Student: How does a small helical binder cover a surface where charged side chains lie among aliphatic and aromatic ones? The target is coiled-coil-helix-coiled-coil-helix domain-containing protein 7, from Sauria.

Its sequence is: MTLHRGVIFKVPPQTNIFMPRKLQRLRDHDINPCLVEADASSKCMDKNNYNRDACTLYFLKYKSCKKFWNGIVMQRRKDGIKPDMPTAEEREKILASIGRIPY

The starting design, an 81-residue minibinder, is: GLSKEEEEKNKEILEDIGNEIDWYEFFLFKDKDPEKKLKALKVVFELQKEVEEFKKKVPDDFKKEVDEKMEELDEIIKKAQ

The predicted pose of the binder on its target:
């Protein structure tokens, strides 16, 4: 499995002052490591008329992705490493060192 | 008191709820299509009911954390409408 599936499009500079900060954070690829998984599950939901049960495997992959990177964040906080969430480049290196996608 | 195992299970459920909130917030605001937003809102209302049922089962210590998740859901619903 290669990291090409995890390539995240850069988010353009924020020009809409009414966009909530939480929503901006969720779409920022350096902050949200699971954008690919979220997009995949969104496509599944679109395809299946928003039937949650039809997309259980995509939701499980999203949860597994979130759990994995939260573990990395917690270890980095313990070690005093900044930023807490690795950048997209750093995440590619971490996944490459493991040799597969662990989620 | 809850057992240690029950406390850990409740914490995992709260984490799952948080992940689902983030997931559905992504759906609601990814696409401007009103039909897709309406469909996503129906699923968010289902999650809200599930969280309300979970609140009934947990001790008071967890109810505050559940209320915080309920507030996040309410904010998402208001923004989408």

Tutor: It has to match both shape and charge, because burying nonpolar surface helps while burying an unpaired charge costs energy. All the structures and outcomes here are computational predictions of the interface, not measurements. Each round makes a mutation in the working design, the best binder so far, and is judged against it.

Student: What does F to A at position 27, in helix 1, do?

Tutor: It is predicted to be beneficial and enters the working design. The phenylalanine lies against target S41, S42, M45 and Y50, whereas alanine only grazes S42 and Y50. The binder shifts, bringing its W23 against target S42 and forming hydrogen bonds to target N70 and Y62, though one to R52 is lost. Removing the ring may let the helix settle more comfortably.

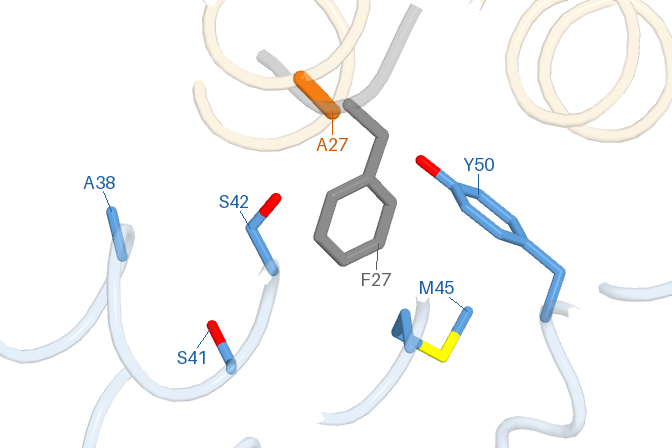
F to A at position 27, with the old side chain gray, the new one orange and target A38, S41, S42, M45 and Y50 blue. These views use one predicted model apiece and draw its polar contacts as dashes; the discussion ignores those that don't recur across predictions.

Student: And E to Y at position 25, in the same helix?

Tutor: Predicted binding is much weaker, so the glutamate stays. It forms a salt bridge with target K22 and touches L26, while tyrosine rests on target P20 and K22. The binder also moves, separating its D22 from target K66 and its F26 from target L35. In this setting, the ring apparently does not repay those losses.

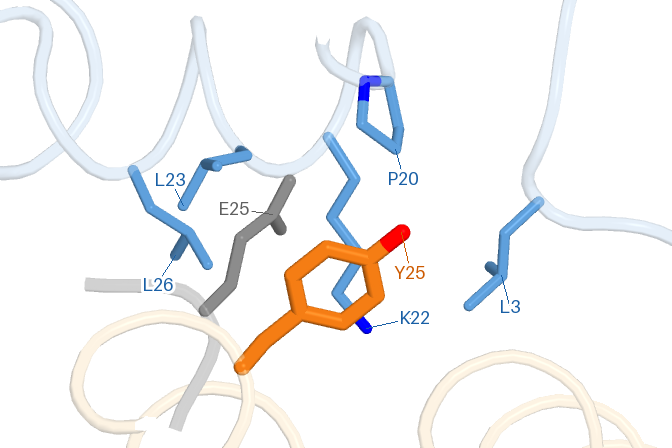
E to Y at position 25, beside target P20, K22, L23 and L26.

Student: What about K to N at position 30, in the loop after helix 1?

Tutor: That is expected to reduce affinity greatly and is dropped. Lysine hydrogen-bonds to target S42 and pairs with target D46. Asparagine, shorter and uncharged, instead bonds to target R27 as the binder shifts. The position probably needs reach and a positive charge to engage the target's acidic patch.

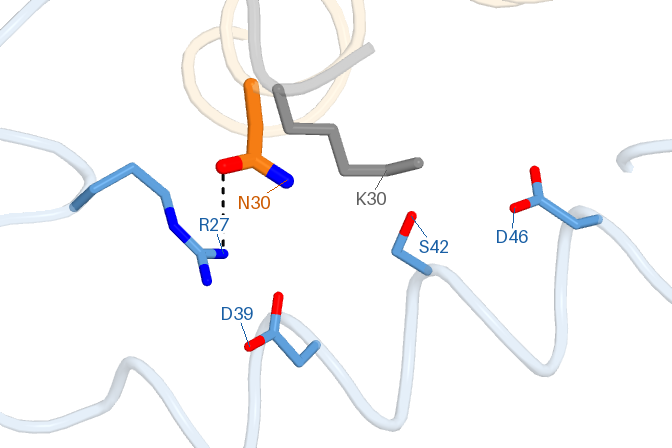
K to N at position 30, with target R27, D39, S42 and D46.

Student: How does I to H at position 17, in helix 1, fare?

Tutor: It is predicted to be strongly deleterious, and isoleucine is retained. Neither residue has a stable contact with the target, so direct contacts do not explain this. The binder does move, and its W23 loses contact with target Y50. A more polar side chain might disturb the binder's own packing.

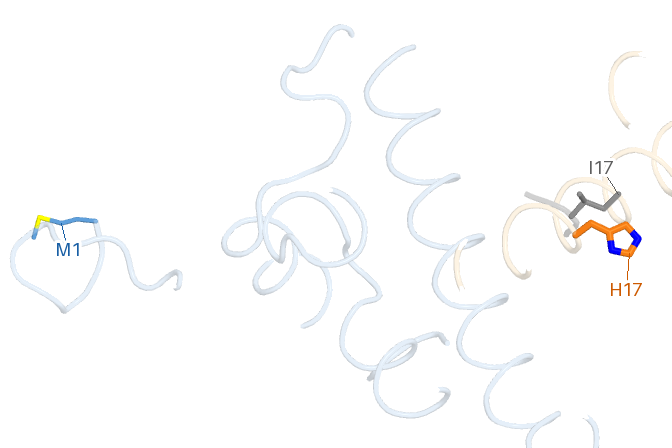
I to H at position 17, shown with target M1.

Student: Back in the loop, what follows from K to E at position 30?

Tutor: Predicted binding is sharply reduced, so lysine remains. The complex cannot be placed with confidence, which leaves the new contacts unknown. A plausible cause is that a negative charge replaces the positive one that pairs with target D46, turning attraction into repulsion.

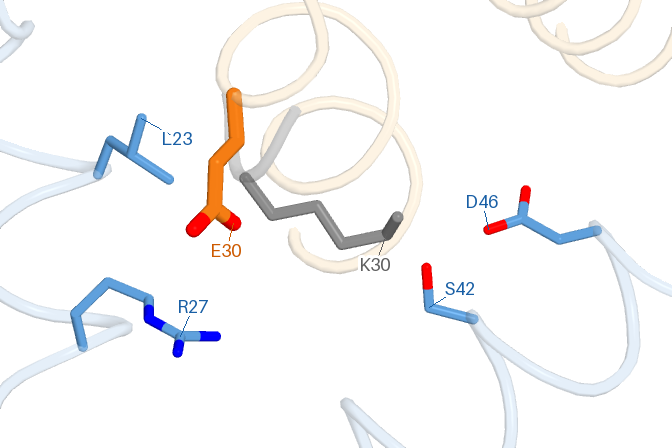
K to E at position 30, with target L23, R27, S42 and D46.

Student: What happens with W to I at position 23, in helix 1?

Tutor: Predicted binding is improved, and the mutation is carried forward. Tryptophan spreads over target A38, S41, S42, M45, Y50, F59 and Y62 and hydrogen-bonds to S41. Isoleucine touches just S41, F59 and Y62. As the binder resettles, its E12 pairs with target K63 and its N19 hydrogen-bonds to target K66. A compact hydrophobic residue may seat the whole helix better despite covering less surface itself.

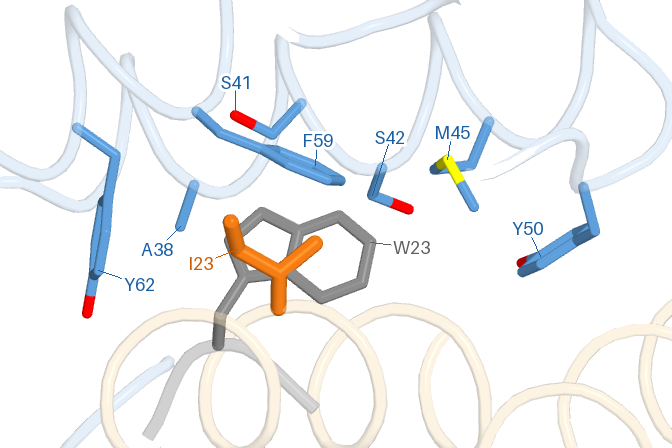
W to I at position 23, among target A38, S41, S42, M45, Y50, F59 and Y62.

Student: With that isoleucine in place, what does E to Y at position 25 do?

Tutor: This time it is expected to enhance affinity, and it joins the working design. The salt bridge to target K22 is given up, but the ring lies across target P20, K22, L23 and L26 without displacing the binder. Binder I23 also gains target A38 and S42. Only position 23 differs from the earlier attempt, so it probably determines whether the tyrosine can fit this patch.

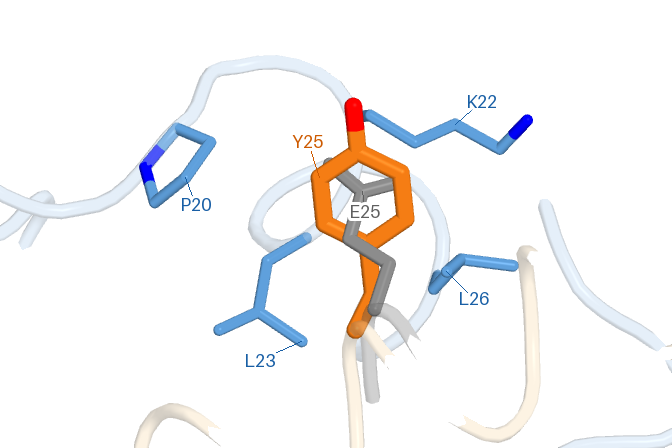
E to Y at position 25, with target P20, K22, L23 and L26.

Student: And next door, F to Y at position 26?

Tutor: Predicted binding is weaker, so phenylalanine is kept. It sits against the nonpolar target residues L26, L35 and A38. Tyrosine gains a hydrogen bond to target D39 but leaves L26, and binder I23 and Y25 both lose some packing. The new bond seems not to cover the cost of accommodating a hydroxyl.

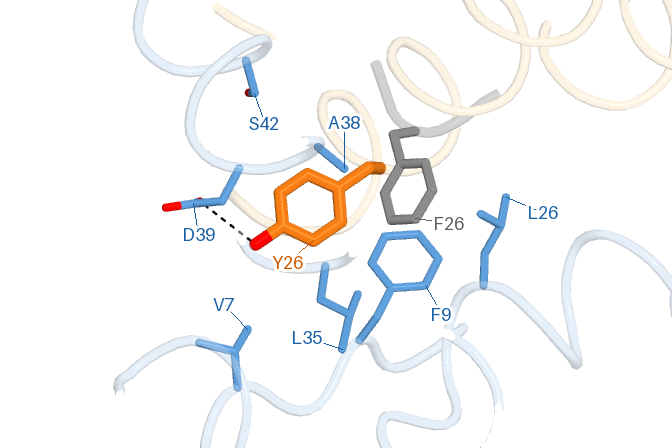
F to Y at position 26, near target L26, L35, A38, D39 and S42.

Student: In helix 2, what is the effect of A to E at position 40?

Tutor: It is predicted to be neutral, and the working design keeps alanine. Both residues touch target Y50. Elsewhere, backbone hydrogen bonds to target R27 appear while some packing disappears, and these changes may roughly cancel.

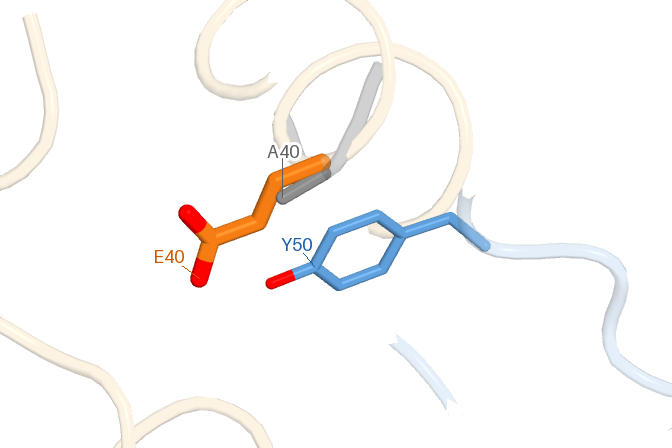
A to E at position 40, beside target Y50.

Student: What about D to I at position 22, in helix 1?

Tutor: Predicted binding is far weaker, and the mutation is discarded. Aspartate bridges target K22 and K66, hydrogen-bonds to Y62 and touches L26. Isoleucine retains only the L26 contact, and the binder shifts. The carboxylate appears to tie together separate stretches of the target, which a hydrocarbon cannot do in the same way.

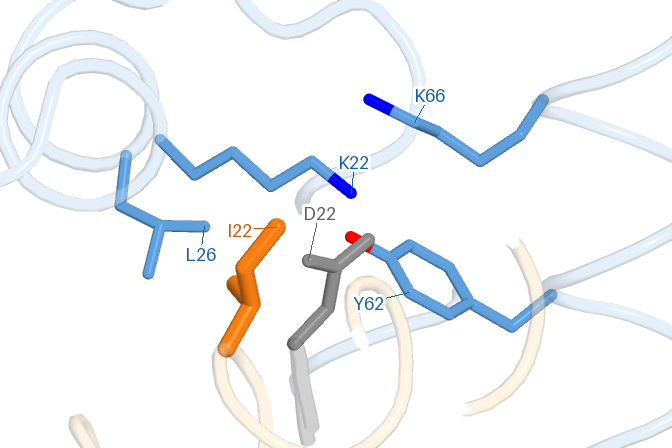
D to I at position 22, with target K22, L26, Y62 and K66.

Student: How does I to E at position 23 turn out?

Tutor: It is expected to reduce affinity severely, so isoleucine stays. No reliable arrangement of the complex emerges, and any explanation is tentative. Isoleucine nestles among target A38, S41, S42, F59 and Y62, where a carboxylate would probably shed water without finding a positive partner.

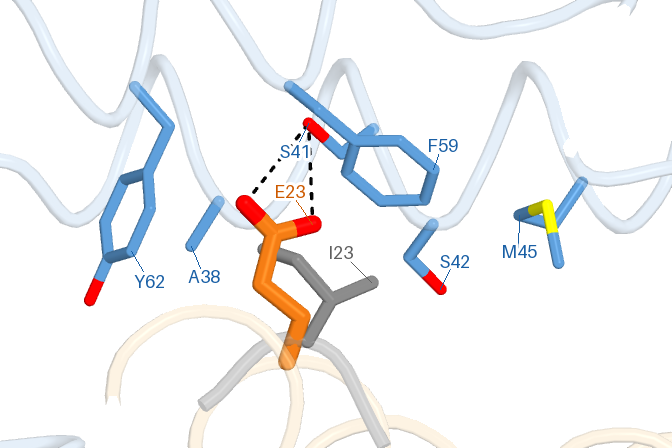
I to E at position 23, with target A38, S41, S42, M45, F59 and Y62.

Student: And F to A at position 26?

Tutor: That is predicted to be deleterious and is not kept. The ring's contacts with target L26, L35 and A38 vanish, leaving a methyl group that only brushes target L23. Unlike the ring removed from binder position 27, this one seems to fill useful space.

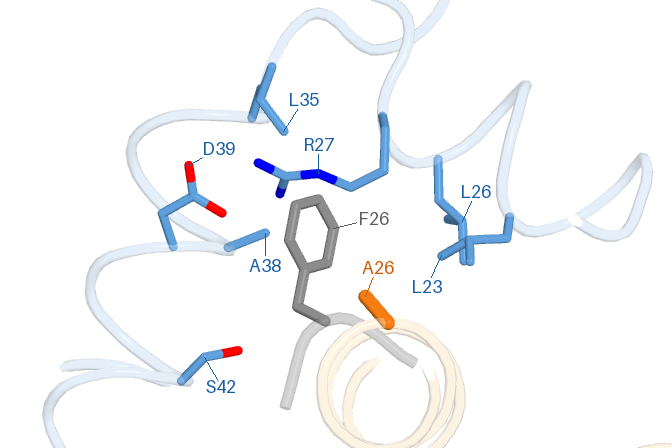
F to A at position 26, near target L23, L26, L35 and A38.

Student: What does K to S at position 39, in helix 2, do?

Tutor: Predicted binding is essentially unchanged, and the working design stays as it is. Lysine lies along target N49 and Y50, which serine hardly reaches. That contact seems to contribute little, and this lysine has no salt bridge with the target to lose.

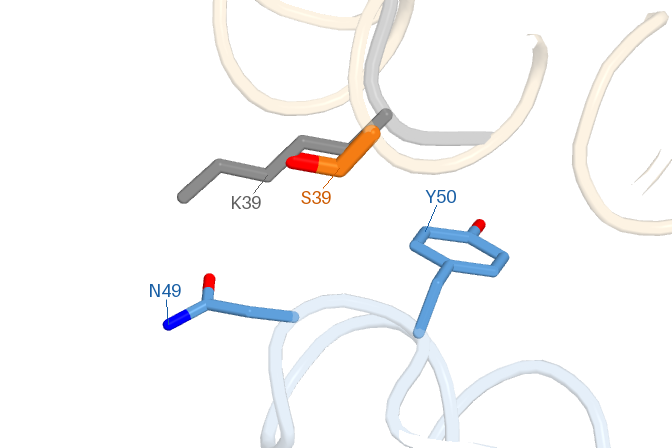
K to S at position 39, beside target N49 and Y50.

Student: What comes of I to F at position 23?

Tutor: Predicted binding is greatly reduced, so isoleucine remains. Phenylalanine keeps target S41 and F59 but loses A38, S42 and Y62, and binder Y25 comes away from target L23 and L26. Since tryptophan also trails isoleucine, shape seems to matter here as well as hydrophobicity, with a branched chain fitting better than a broad ring.

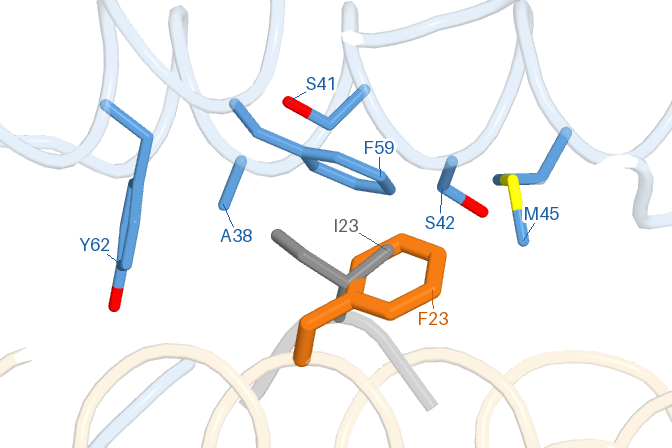
I to F at position 23, among target A38, S41, S42, M45, F59 and Y62.

Student: Over in helix 3, what about E to V at position 75?

Tutor: It is expected to reduce affinity and is set aside. Glutamate rests against target P20, whereas valine makes no lasting contact, and binder F29 loses P20 too. Length may matter more than charge here, because glutamate's methylene groups can reach a proline ring that valine misses.

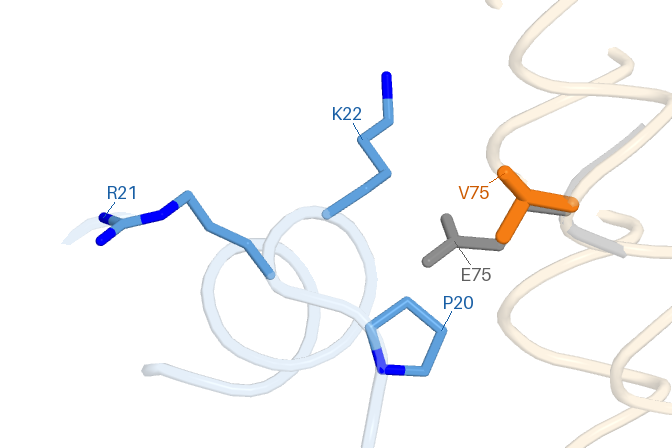
E to V at position 75, with target P20, R21 and K22.

Student: How does F to W at position 26 compare?

Tutor: Predicted binding is reduced, and phenylalanine stays. Tryptophan keeps target L35, reaches R27 and hydrogen-bonds to D39, but gives up L26 and A38. Binder I23 loses packing as well. As with tyrosine, a bond to target D39 looks like a poor trade for a close nonpolar fit.

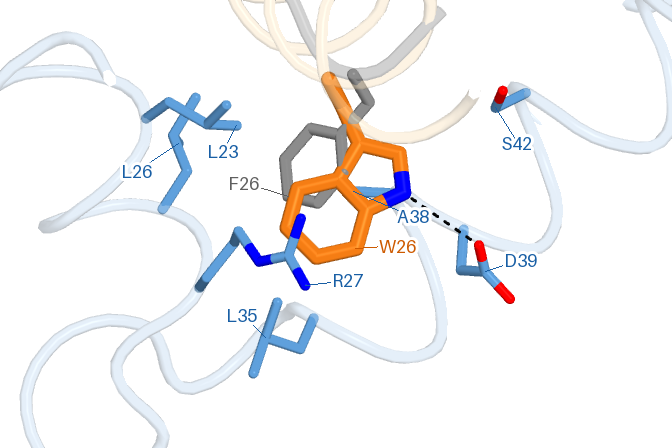
F to W at position 26, near target L26, R27, L35, A38 and D39.

Student: And N to F at position 19, in helix 1?

Tutor: This mutation is predicted to be highly deleterious, so it is dropped. Asparagine touches target Y62 and hydrogen-bonds to K66. Phenylalanine lies against target Y62, K63 and K66 but cannot make that bond, and binder D22 loses its salt bridge to K66. The ring probably disrupts the polar network around that lysine.

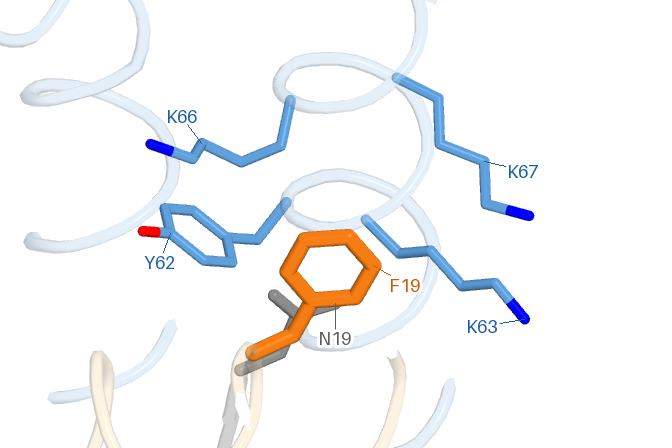
N to F at position 19, with target Y62, K63, K66 and K67.

Student: What happens with V to D at position 43, in helix 2?

Tutor: Predicted binding is much weaker, and valine is retained. Valine sits against target Y50 and R52, while aspartate only skims those residues and M45. No salt bridge forms despite the nearby arginine, so the mutation likely exchanges useful packing for a poorly compensated charge.

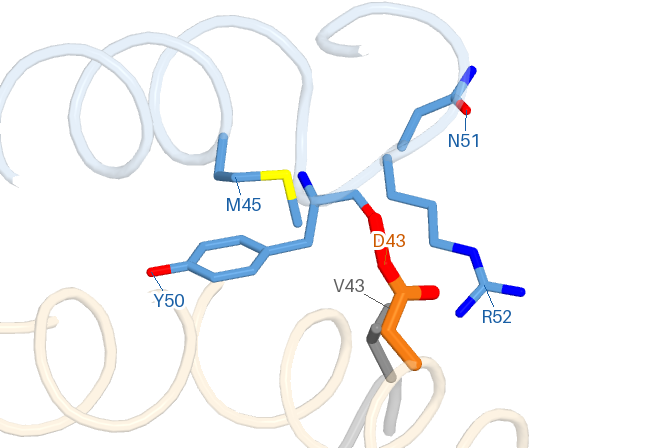
V to D at position 43, beside target M45, Y50, N51 and R52.

Student: What about F to V at position 29, in the loop after helix 1?

Tutor: It is expected to reduce affinity, so phenylalanine is kept. The ring covers target P20 and L23. Valine touches target R27 instead, and binder Y25 also loses target P20. The two binder rings may support each other on this patch.

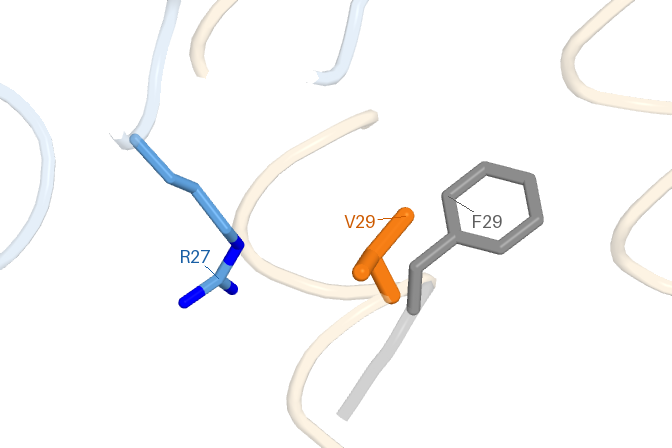
F to V at position 29, with target R27 and the old binder laid onto the new pose.

Student: Which design is best overall?

Tutor: It combines F to A at position 27, W to I at position 23 and E to Y at position 25. Its predicted binding is much stronger than that of the starting design, and its interface is modelled with confidence.

Its sequence is: GLSKEEEEKNKEILEDIGNEIDIYYFALFKDKDPEKKLKALKVVFELQKEVEEFKKKVPDDFKKEVDEKMEELDEIIKKAQ

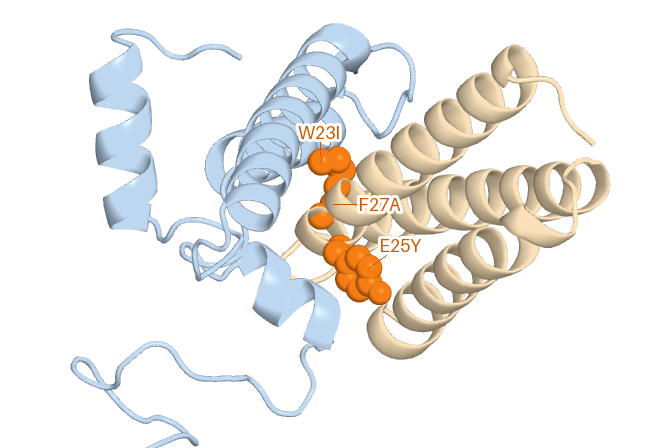
The whole final complex, with the target pale blue, the binder pale orange and side chains that differ from the start as orange spheres.

Student: So what does this target want from a binder?

Tutor: The predictions favor a closely fitted nonpolar center on binder helix 1: isoleucine at 23 against target F59 and Y62, phenylalanine at 26 against target L26, L35 and A38, and a small residue at 27. With I23 in place, binder Y25 joins F29 around target P20 and L23. Binder E75 also reaches that proline, and binder V43 supplies packing against target Y50 and R52.

Around this center, they favor specific polar partners: binder D22 between target K22 and K66, binder N19 bonded to target K66, and binder K30 near target S42 and D46. Binder positions 39 and 40 tolerate the substitutions tried.

They disfavor aromatic or acidic residues at binder position 23, either shrinking or enlarging F26, shortening F29 or E75, an acid at 43, hydrophobic replacements at 19 and 22, and loss of the positive charge at 30. They also favor isoleucine over histidine at 17, even without a steady target contact.